The target is an RXLR phytopathogen effector protein from Peronosporaceae that contains a WY domain.

Target sequence: MAKPMKFANEGVPKNWQGKDWQTFKWAMMNVFKENDLKDIAVGDMTEAMLASASNEAKEKFKKCRIKIMRMIGTSVPPEVLQQIRDKETGSEMWAELCSLYEGKQSEAIKAYTTRRLETEL

Starting minibinder sequence: SPLTEAEEDLQDERESIEQKGLPMSLYDMAIAPQERAREAERRYNAAMASGSPAERKAASDDLKDASSDLLDKIYLVKLKALRAQDQ

The predicted pose of the binder on its target:
């Protein structure tokens, strides 16, 4: 019996069991948006884009990257963290997590489709 | 206090890094954030004792920001220590 996903005070998911990726992704993206972290988390804003920015903007960007790391790392199970913790930035951790779980969903769809083709013939 | 809990967590991580023979430079990245959070807490306490409502609000916001930054840095220290062990 699956336990319901819990949420922290800031809305960050807690006790996620690695199931229902789309609900988890939706919740995390909302947290990123509410904290003005979305563009950094998804890689739309990068360190290279800030090369000419003020020192204050560069420092804020570095702090945001670390905050994203903590939000991701504290919301996933330990075995999932082990698969993404080798990344240097929060956006790389997020990209790897999306790749892992969107690949799993893609494999499940392929298995379902194959089963249907086998039984329809 | 929340800062006290964060500082205990950081001290535990420092001891873990030492016991595992990992580079203490991993811990060093939390030193400045810790000092800033301590200063923010001192300013908050002063504002609560004798500050205006505006000063109390500003000090409260500063303490929240400094505490959040410290927690983020402690988490980064933990992650880098885990990665160093993976090697």
């Amino acid at each position: 019996m699956a336990k319901p996903m819990k949420f922290a005070n800031e809305g960050v998911p807690k006790n996620w069991q690695g199931k229902d990726w789309q609900t988890f992704k939706w919740a995390m993206m909302n947290v990123f948006k509410e904290n003005d972290l979305k563009d950094i988390a998804v890689g739309d804003m990068t360190e290279a884009m800030l090369a000419s920015a003020s020192n204050e903007a560069k420092e804020k960007f570095k702090k945001c990257r670390i905050k994203i790391m903590r939000m991701i790392g504290t919301s996933v199970p330990p075995e999932v963290l082990q698969q993404i913790r080798d990344k240097e930035t929060g956006s790389e951790m997020w990209a790897e997590l999306c790749s892992l779980y969107e690949g799993k969903q893609s494999e499940a769809i392929k298995a379902y489709t194959t089963r249907r083709l086998e039984t329809e013939l | 206090s929340p800062l006290t809990e964060a500082e205990e967590d950081l001290q535990d991580e420092r001891e873990s890094i030492e016991q595992k023979g990992l580079p203490m430079s991993l811990y060093d990245m939390a030193i400045a954030p810790q000092e800033r959070a301590r200063e923010a807490e001192r300013r908050y306490n002063a504002a609560m004792a004798s500050g205006s409502p505006a000063e109390r609000k500003a000090a409260s916001d500063d303490l929240k920001d400094a505490s959040s930054d410290l927690l983020d840095k402690i988490y980064l220290v933990k992650l880098k220590a885990l990665r160093a062990q993976d090697q």

Every structure and binding outcome described here is a computational prediction, not a measurement.

With L to A at position 71, K to L at position 73 and L to G at position 79 applied to the binder, predicted binding falls far below that of the starting design, which remains the incumbent. In the incumbent, these third-helix residues rest against target R70, I66 and M69, respectively. The variant cannot be placed reliably on the target. Alanine and glycine offer less nonpolar surface than leucine, and glycine also tends to loosen a helix, but no single substitution can be blamed.

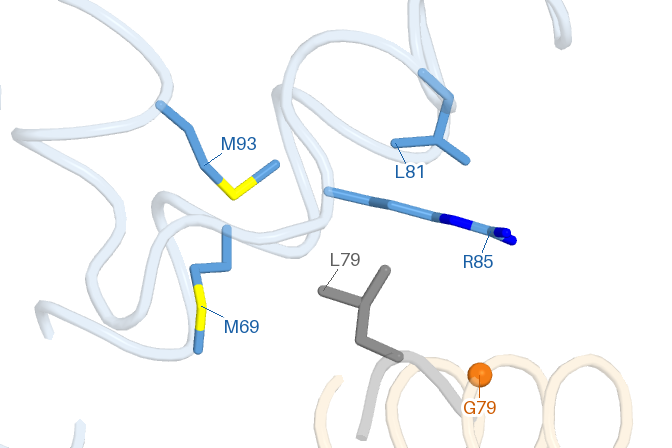
L to G at position 79 near target M69, L81, R85 and M93, with the old side chain in gray, the new residue in orange and the target's residues in blue. Here and below, any dashes link polar atoms that lie close in one sampled model; a bond that most other predictions lack is treated as absent in the text.

The predicted effect of S to D at position 68, Y to L at position 75 and L to W at position 76, judged against the incumbent, is a large reduction in binding. Binder S68 hydrogen-bonds to target K67, and L76 touches target M69. Binder Y75 lies across target M69, R70, G73 and T74 and hydrogen-bonds to the G73 backbone. No dependable complex emerges for the variant. Leucine may cover this broad patch less well than a ring, while tryptophan may crowd the neighboring site.

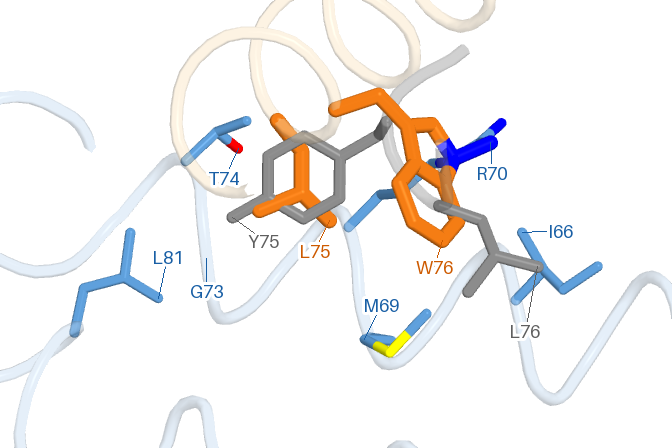
Y to L at position 75 and L to W at position 76, with target I66, M69, R70, G73, T74 and L81.

The variant with D to E at position 72 is compared with the incumbent, and its computed binding is far worse. Binder D72 sits against target I66 and K67 and forms salt bridges with K67 and R70. Glutamate keeps the charge and adds just one methylene group, yet the binding geometry becomes uncertain. The site appears to depend on exactly where the carboxylate is held.

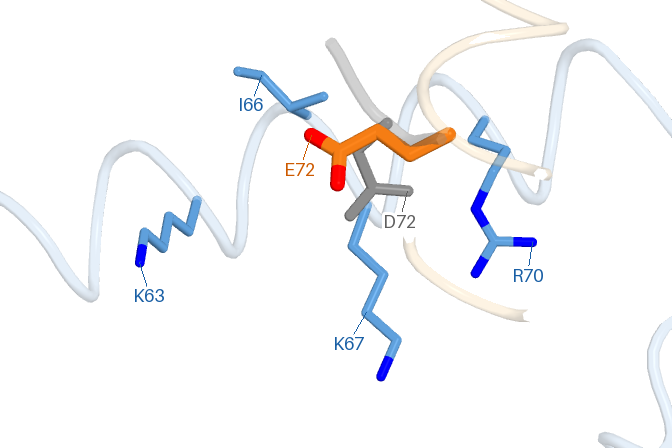
D to E at position 72, with target K63, I66, K67 and R70.

For S to A at position 16, K to Y at position 20 and Y to F at position 75, the prediction against the incumbent reads better, and all three are carried forward. Positions 16 and 20, in the first helix, have no lasting contact with the target before or after. Binder F75 still covers target M69, R70, G73 and T74 but lacks the hydroxyl that bonded to G73, and binder K73 loses its contact with target I66. The hydroxyl thus seems dispensable, although the contacts do not explain the gain or show which substitution supplies it.

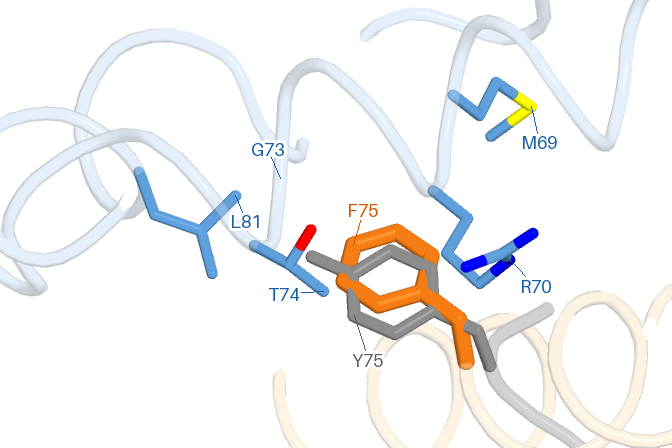
Y to F at position 75, with target M69, R70, G73, T74 and L81.

After L to F at positions 71 and 76 and R to M at position 83, the binder is expected to hold the target much more loosely than the incumbent does. In the new incumbent, L71 leans on target R70, L76 on target I66, and R83 hydrogen-bonds to the backbone of target R85 and K87. The variant has no convincing placement. A methionine side chain cannot donate those bonds, and the rigid rings may fit poorly where the leucines sit.

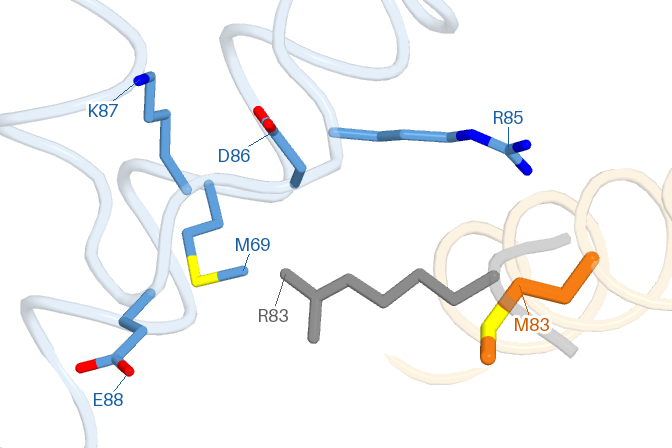
R to M at position 83, with target M69 and R85 through E88.

With S to F at position 68, D to W at position 69 and L to D at position 79 applied, modelled binding is greatly reduced. The incumbent's S68 hydrogen-bonds to target K67 and R70, D69 pairs with target K63, and L79 lies against target M69 and R85. The variant's own contacts cannot be assigned with confidence. It puts bulky rings at two polar sites and a charge at a nonpolar one, and any of these mismatches could contribute.

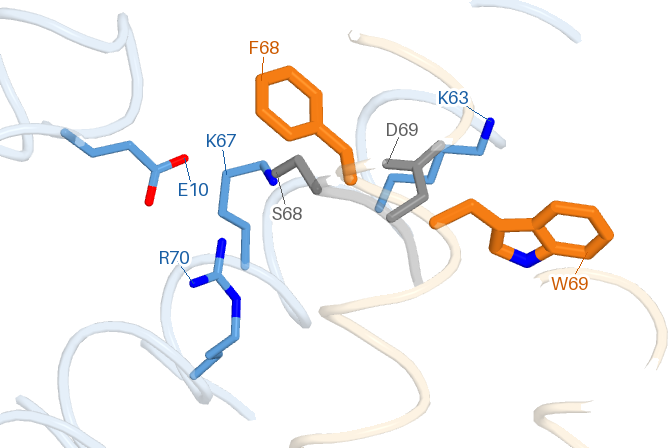
S to F at position 68 and D to W at position 69, laid onto the earlier design's pose beside target E10, K63, K67 and R70.

The computed effect of D to E at position 72, now judged against the incumbent carrying F75, is again a large reduction in binding. Aspartate makes the same salt bridges to target K67 and R70 as before, and glutamate again leaves the complex poorly defined. Seeing this in a second background strengthens the inference that side-chain length matters here.

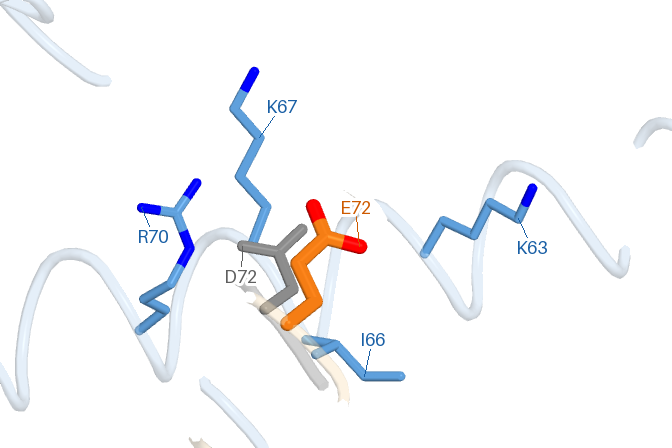
D to E at position 72, shown among target K63, I66, K67 and R70.

The variant with L to D at position 79, L to K at position 82 and R to D at position 83 is weighed against the incumbent, and its predicted binding is far worse. Both binder leucines touch target R85, while binder R83 bonds to the target backbone at R85 and K87. No trustworthy arrangement is found for the variant. Lysine may be repelled by target R85, and aspartate at position 83 has neither the reach nor the hydrogen-bond donors of arginine.

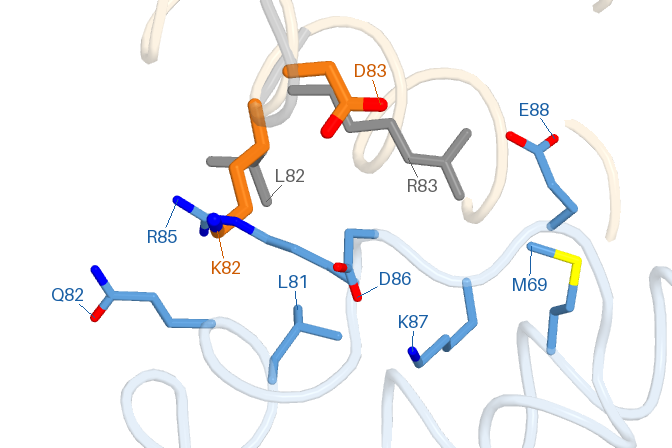
L to K at position 82 and R to D at position 83, laid onto the earlier design's pose near target L81, Q82 and R85 through E88.

For L to E at position 71, D to I at position 72 and R to V at position 83, the predicted verdict is far weaker binding than the incumbent's. The substitutions remove the leucine lying on target R70, the carboxylate bridging target K67 and R70, and the arginine reaching the target backbone. How the variant would sit is unresolved. Lost polar pairing is a plausible cause, and isoleucine and valine, branched close to the backbone, may also suit the helix poorly.

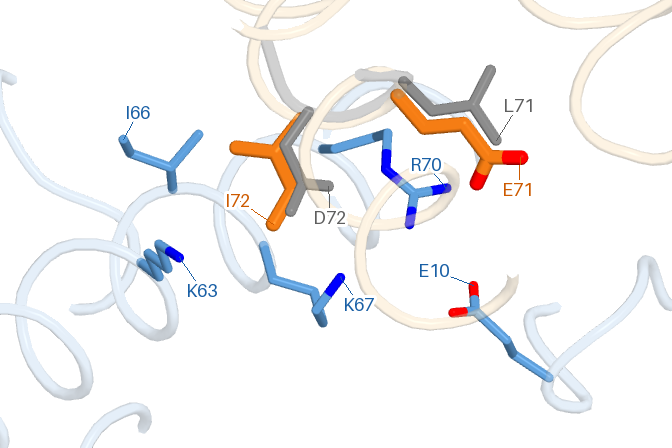
D to I at position 72 and L to E at position 71, laid onto the earlier design's pose beside target E10, K63, I66, K67 and R70.

After E to F at position 13, the binder is predicted to hold the target more tightly, and this variant becomes the incumbent. Neither residue at this first-helix position makes a persistent contact with the target. The new interactions come from binder E5, which settles against target A8 and N9 and hydrogen-bonds to the N9 backbone. The benefit therefore seems indirect, perhaps through a shift in how the first helix is presented to this target strand.

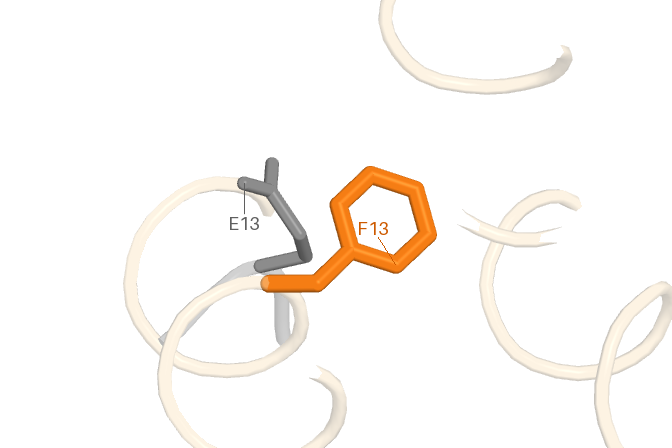
E to F at position 13, with the old binder laid onto the new pose and no target residue close enough to draw.

With E to Q at position 5, S to D at position 68 and L to I at position 82 applied, expected binding drops sharply. Binder Q5 gives up the contacts with target A8 and N9, whereas I82 still touches target R85. The incumbent's S68 hydrogen-bonds to target E10, K67 and R70. Aspartate there forms a salt bridge with K67 but brings its negative charge close to E10, and binder D69 loses its own bridge to K67. Both repulsion and release of the strand may contribute.

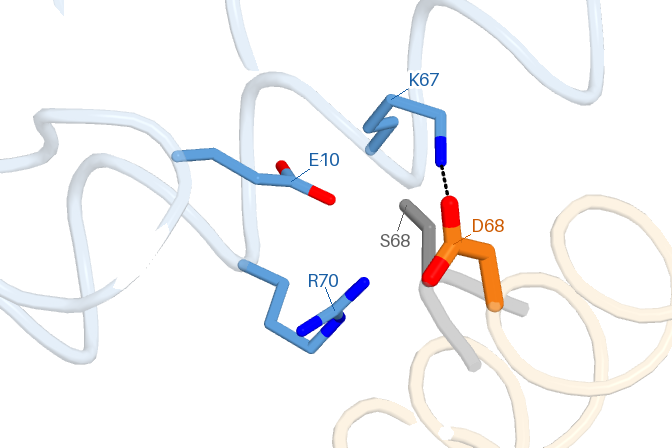
S to D at position 68, with target E10, K67 and R70.

The modelled effect of P to H at position 2 and D to E at positions 72 and 86, judged against the incumbent, is a large loss of binding. Binder P2, in the opening loop, only grazes target N9, while D86 forms a salt bridge with target R85 and D72 bridges target K67 and R70. The variant yields no reliable complex. Glutamate at position 72 could account for this alone, so little is learned about the other two substitutions.

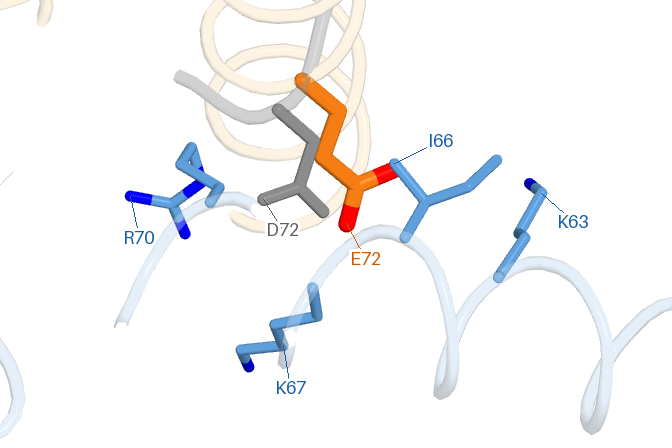
D to E at position 72, beside target K63, I66, K67 and R70.

The variant with P to R at position 2, E to F at position 5 and S to Y at position 68 is set against the incumbent, and its computed binding is much weaker. Proline makes only a glancing contact with target N9, but binder E5 bonds to the N9 backbone and S68 to target E10, K67 and R70. The variant's position on the target is uncertain. Phenylalanine cannot make a side-chain hydrogen bond like glutamate's, and tyrosine probably carries its hydroxyl too far out to stand in for serine.

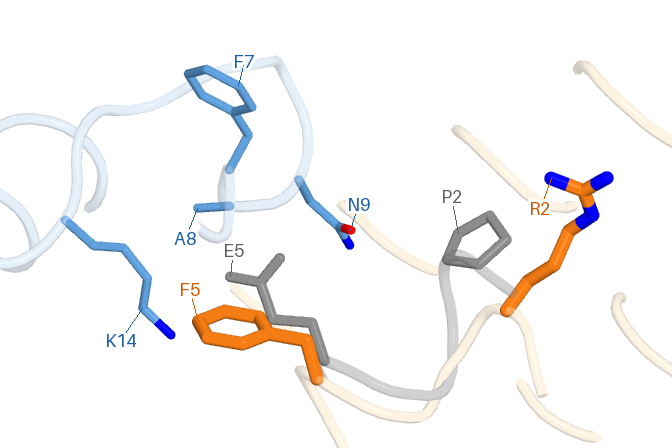
E to F at position 5 and P to R at position 2, laid onto the earlier design's pose near target F7, A8, N9 and K14.

For D to N at position 72, the prediction against the incumbent reads worse, though the fall is less severe than with glutamate. Asparagine preserves the packing against target I66 and K67, but a hydrogen bond to R70 replaces the salt bridges. Binder S68 loses its bonds to target E10 and K67, and binder E5 gains a bond to target N9 while leaving A8. Aspartate's shape seems sufficient to seat the residue, with its charge adding to the predicted strength.

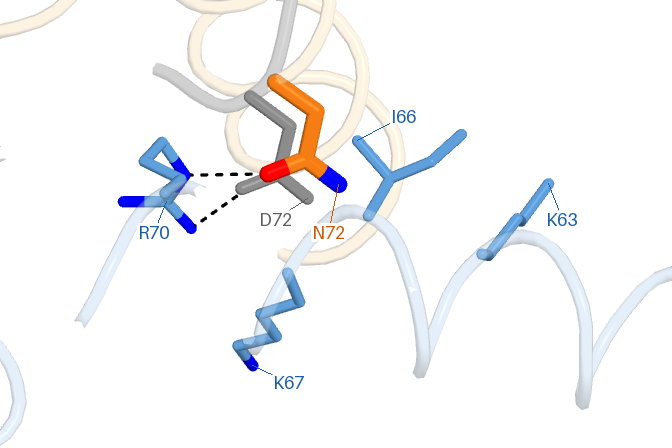
D to N at position 72, with target K63, I66, K67 and R70.

After P to Y at position 2, R to Q at position 38 and A to E at position 84, the binder is expected to grip the target more tightly, and all three pass into the new incumbent. Binder Y2 hydrogen-bonds to target N9 through its backbone, possibly because replacing proline frees the loop and supplies an amide hydrogen. Positions 38 and 84, in the second and third helices, have no steady contact in either form. Binder E5 loses target A8 but gains a salt bridge with target K14, and F75 now also reaches target L81. The credit cannot be divided among the substitutions.

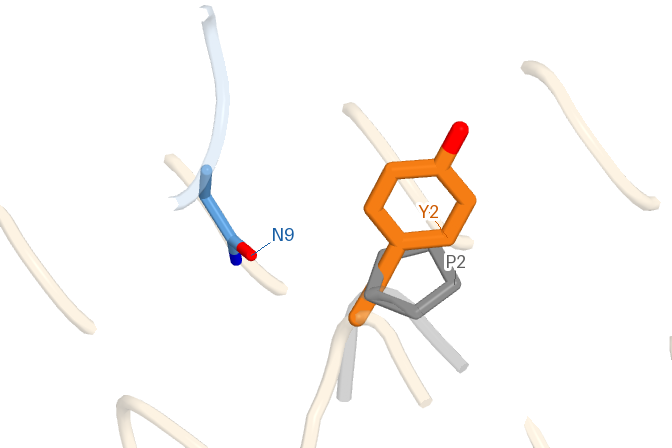
P to Y at position 2, with target N9.

With Y to P at position 2, F to P at position 75 and L to I at position 82 applied, predicted binding is greatly reduced. The incumbent's Y2 bonds to target N9, L82 rests on target R85, and F75 spans target M69, R70, G73, T74 and L81. No clear binding mode survives. Proline at position 75 is a likely contributor, since it removes the ring and interrupts the backbone hydrogen bonding of the main binding helix.

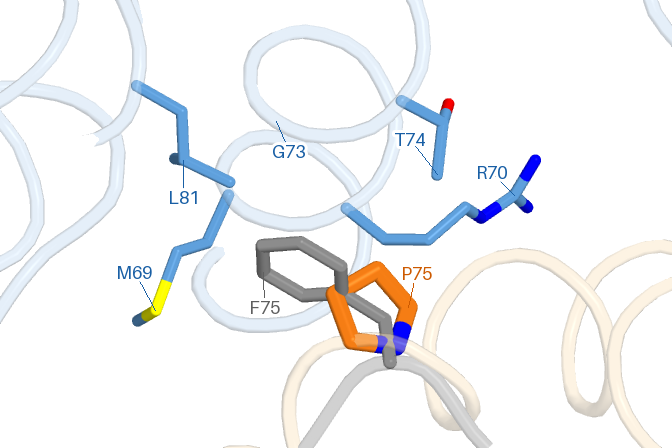
F to P at position 75, laid onto the earlier design's pose beside target M69, R70, G73, T74 and L81.

The computed effect of S to D at position 68 alone, judged against the incumbent, is a large reduction in binding. Serine's hydrogen bonds to target E10, K67 and R70 again give way to a salt bridge with K67 and a close approach to the acidic E10. Binder Y2 and E5 also lose their hold on target N9. A hydroxyl can both donate and accept hydrogen bonds, which suits a site of mixed charge, whereas a carboxylate may push away E10 and the adjoining strand.

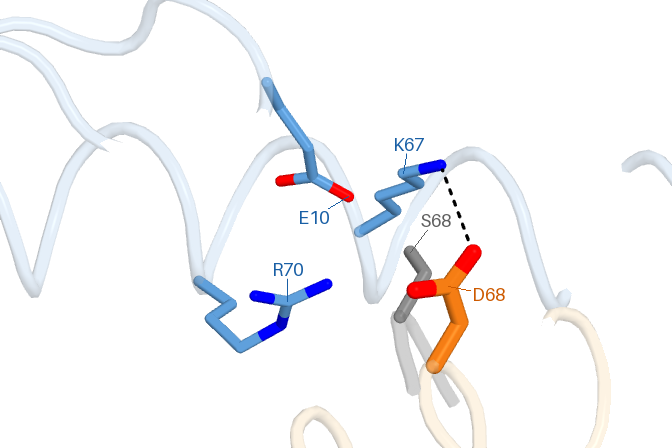
S to D at position 68, shown among target E10, K67 and R70.

The variant with L to D at position 79 is compared with the incumbent, and its modelled binding is far worse. Leucine lies against target R85, whereas aspartate scarcely reaches it and forms no salt bridge despite the opposite charge. Binder F75 loses target L81, and E5 loses its bridge to target K14. At target N9, a backbone bond from binder S1 replaces that from Y2, which now packs there instead. Position 79 appears to need nonpolar bulk, even next to an arginine.

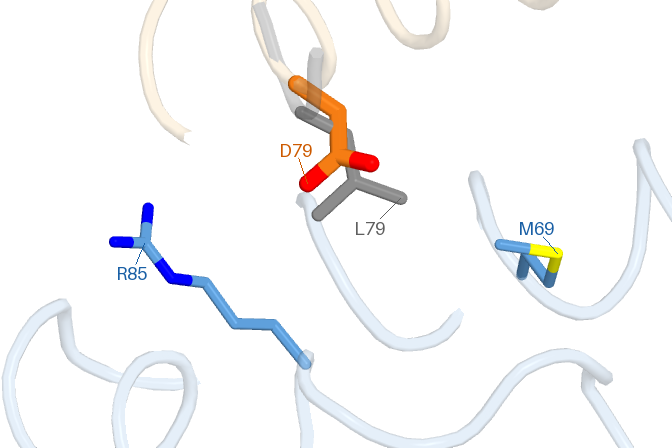
L to D at position 79, with target M69 and R85.

For S to Y at position 68, L to Q at position 71 and L to W at position 82, predicted binding comes out far below the incumbent's. Binder Y68 presses against target N9 and E10 in place of serine's hydrogen bonds, while Q71 and W82 keep contact with target R70 and R85, respectively. Binder E5 gains a bond to target N9, and D72 adds packing against R70. However, the links from binder Y2 to target N9, E5 to target K14 and F75 to target L81 disappear. The new contacts apparently do not make up for those displaced.

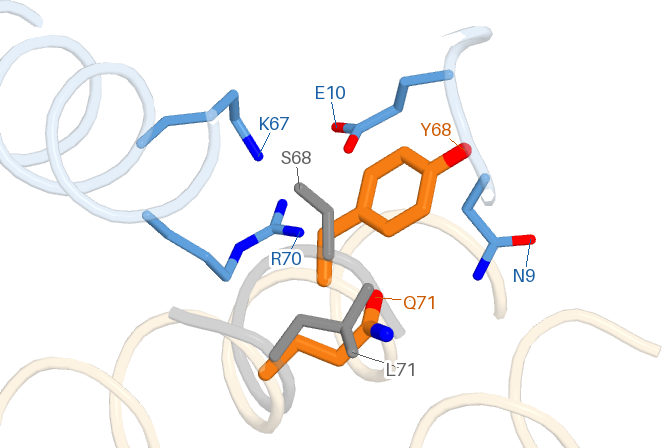
S to Y at position 68 and L to Q at position 71, with target N9, E10, K67 and R70.

The best design overall combines P to Y at position 2, E to F at position 13, S to A at position 16, K to Y at position 20, R to Q at position 38, Y to F at position 75 and A to E at position 84. It is predicted to bind far better than the starting design, and its interface is modelled with confidence.

Final sequence: SYLTEAEEDLQDFREAIEQYGLPMSLYDMAIAPQERAQEAERRYNAAMASGSPAERKAASDDLKDASSDLLDKIFLVKLKALREQDQ

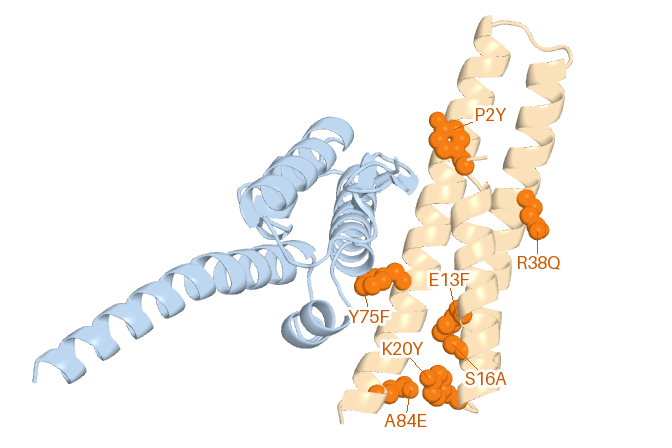
The whole final complex, with the target in pale blue, the binder in pale orange and the side chains that differ from the start as orange spheres.

The predictions favor a binder whose third helix carries most of the interface. Single substitutions give the clearest preferences: a short, charged aspartate at position 72 for target K67 and R70, a small, neutral serine at position 68 among target E10, K67 and R70, and a nonpolar leucine at position 79 against target R85. An aromatic ring at position 75 covers the target patch around M69, G73 and T74 and needs no hydroxyl. The favored design also keeps leucines at positions 71, 76 and 82, aspartates at 69 and 86 for salt bridges, and arginine at 83 for bonds to the target backbone, although these are tested only in combination.

A second point of attachment joins the backbone of binder position 2 and the glutamate at position 5 to the target's N9 and K14 region, apparently helped from a distance by binder F13. The predictions disfavor lengthening or neutralizing D72 and placing aspartate at position 68 or 79, even with a positive target residue nearby. Less directly, they also argue against large rings at position 68 and against glycine or proline within the binding helix.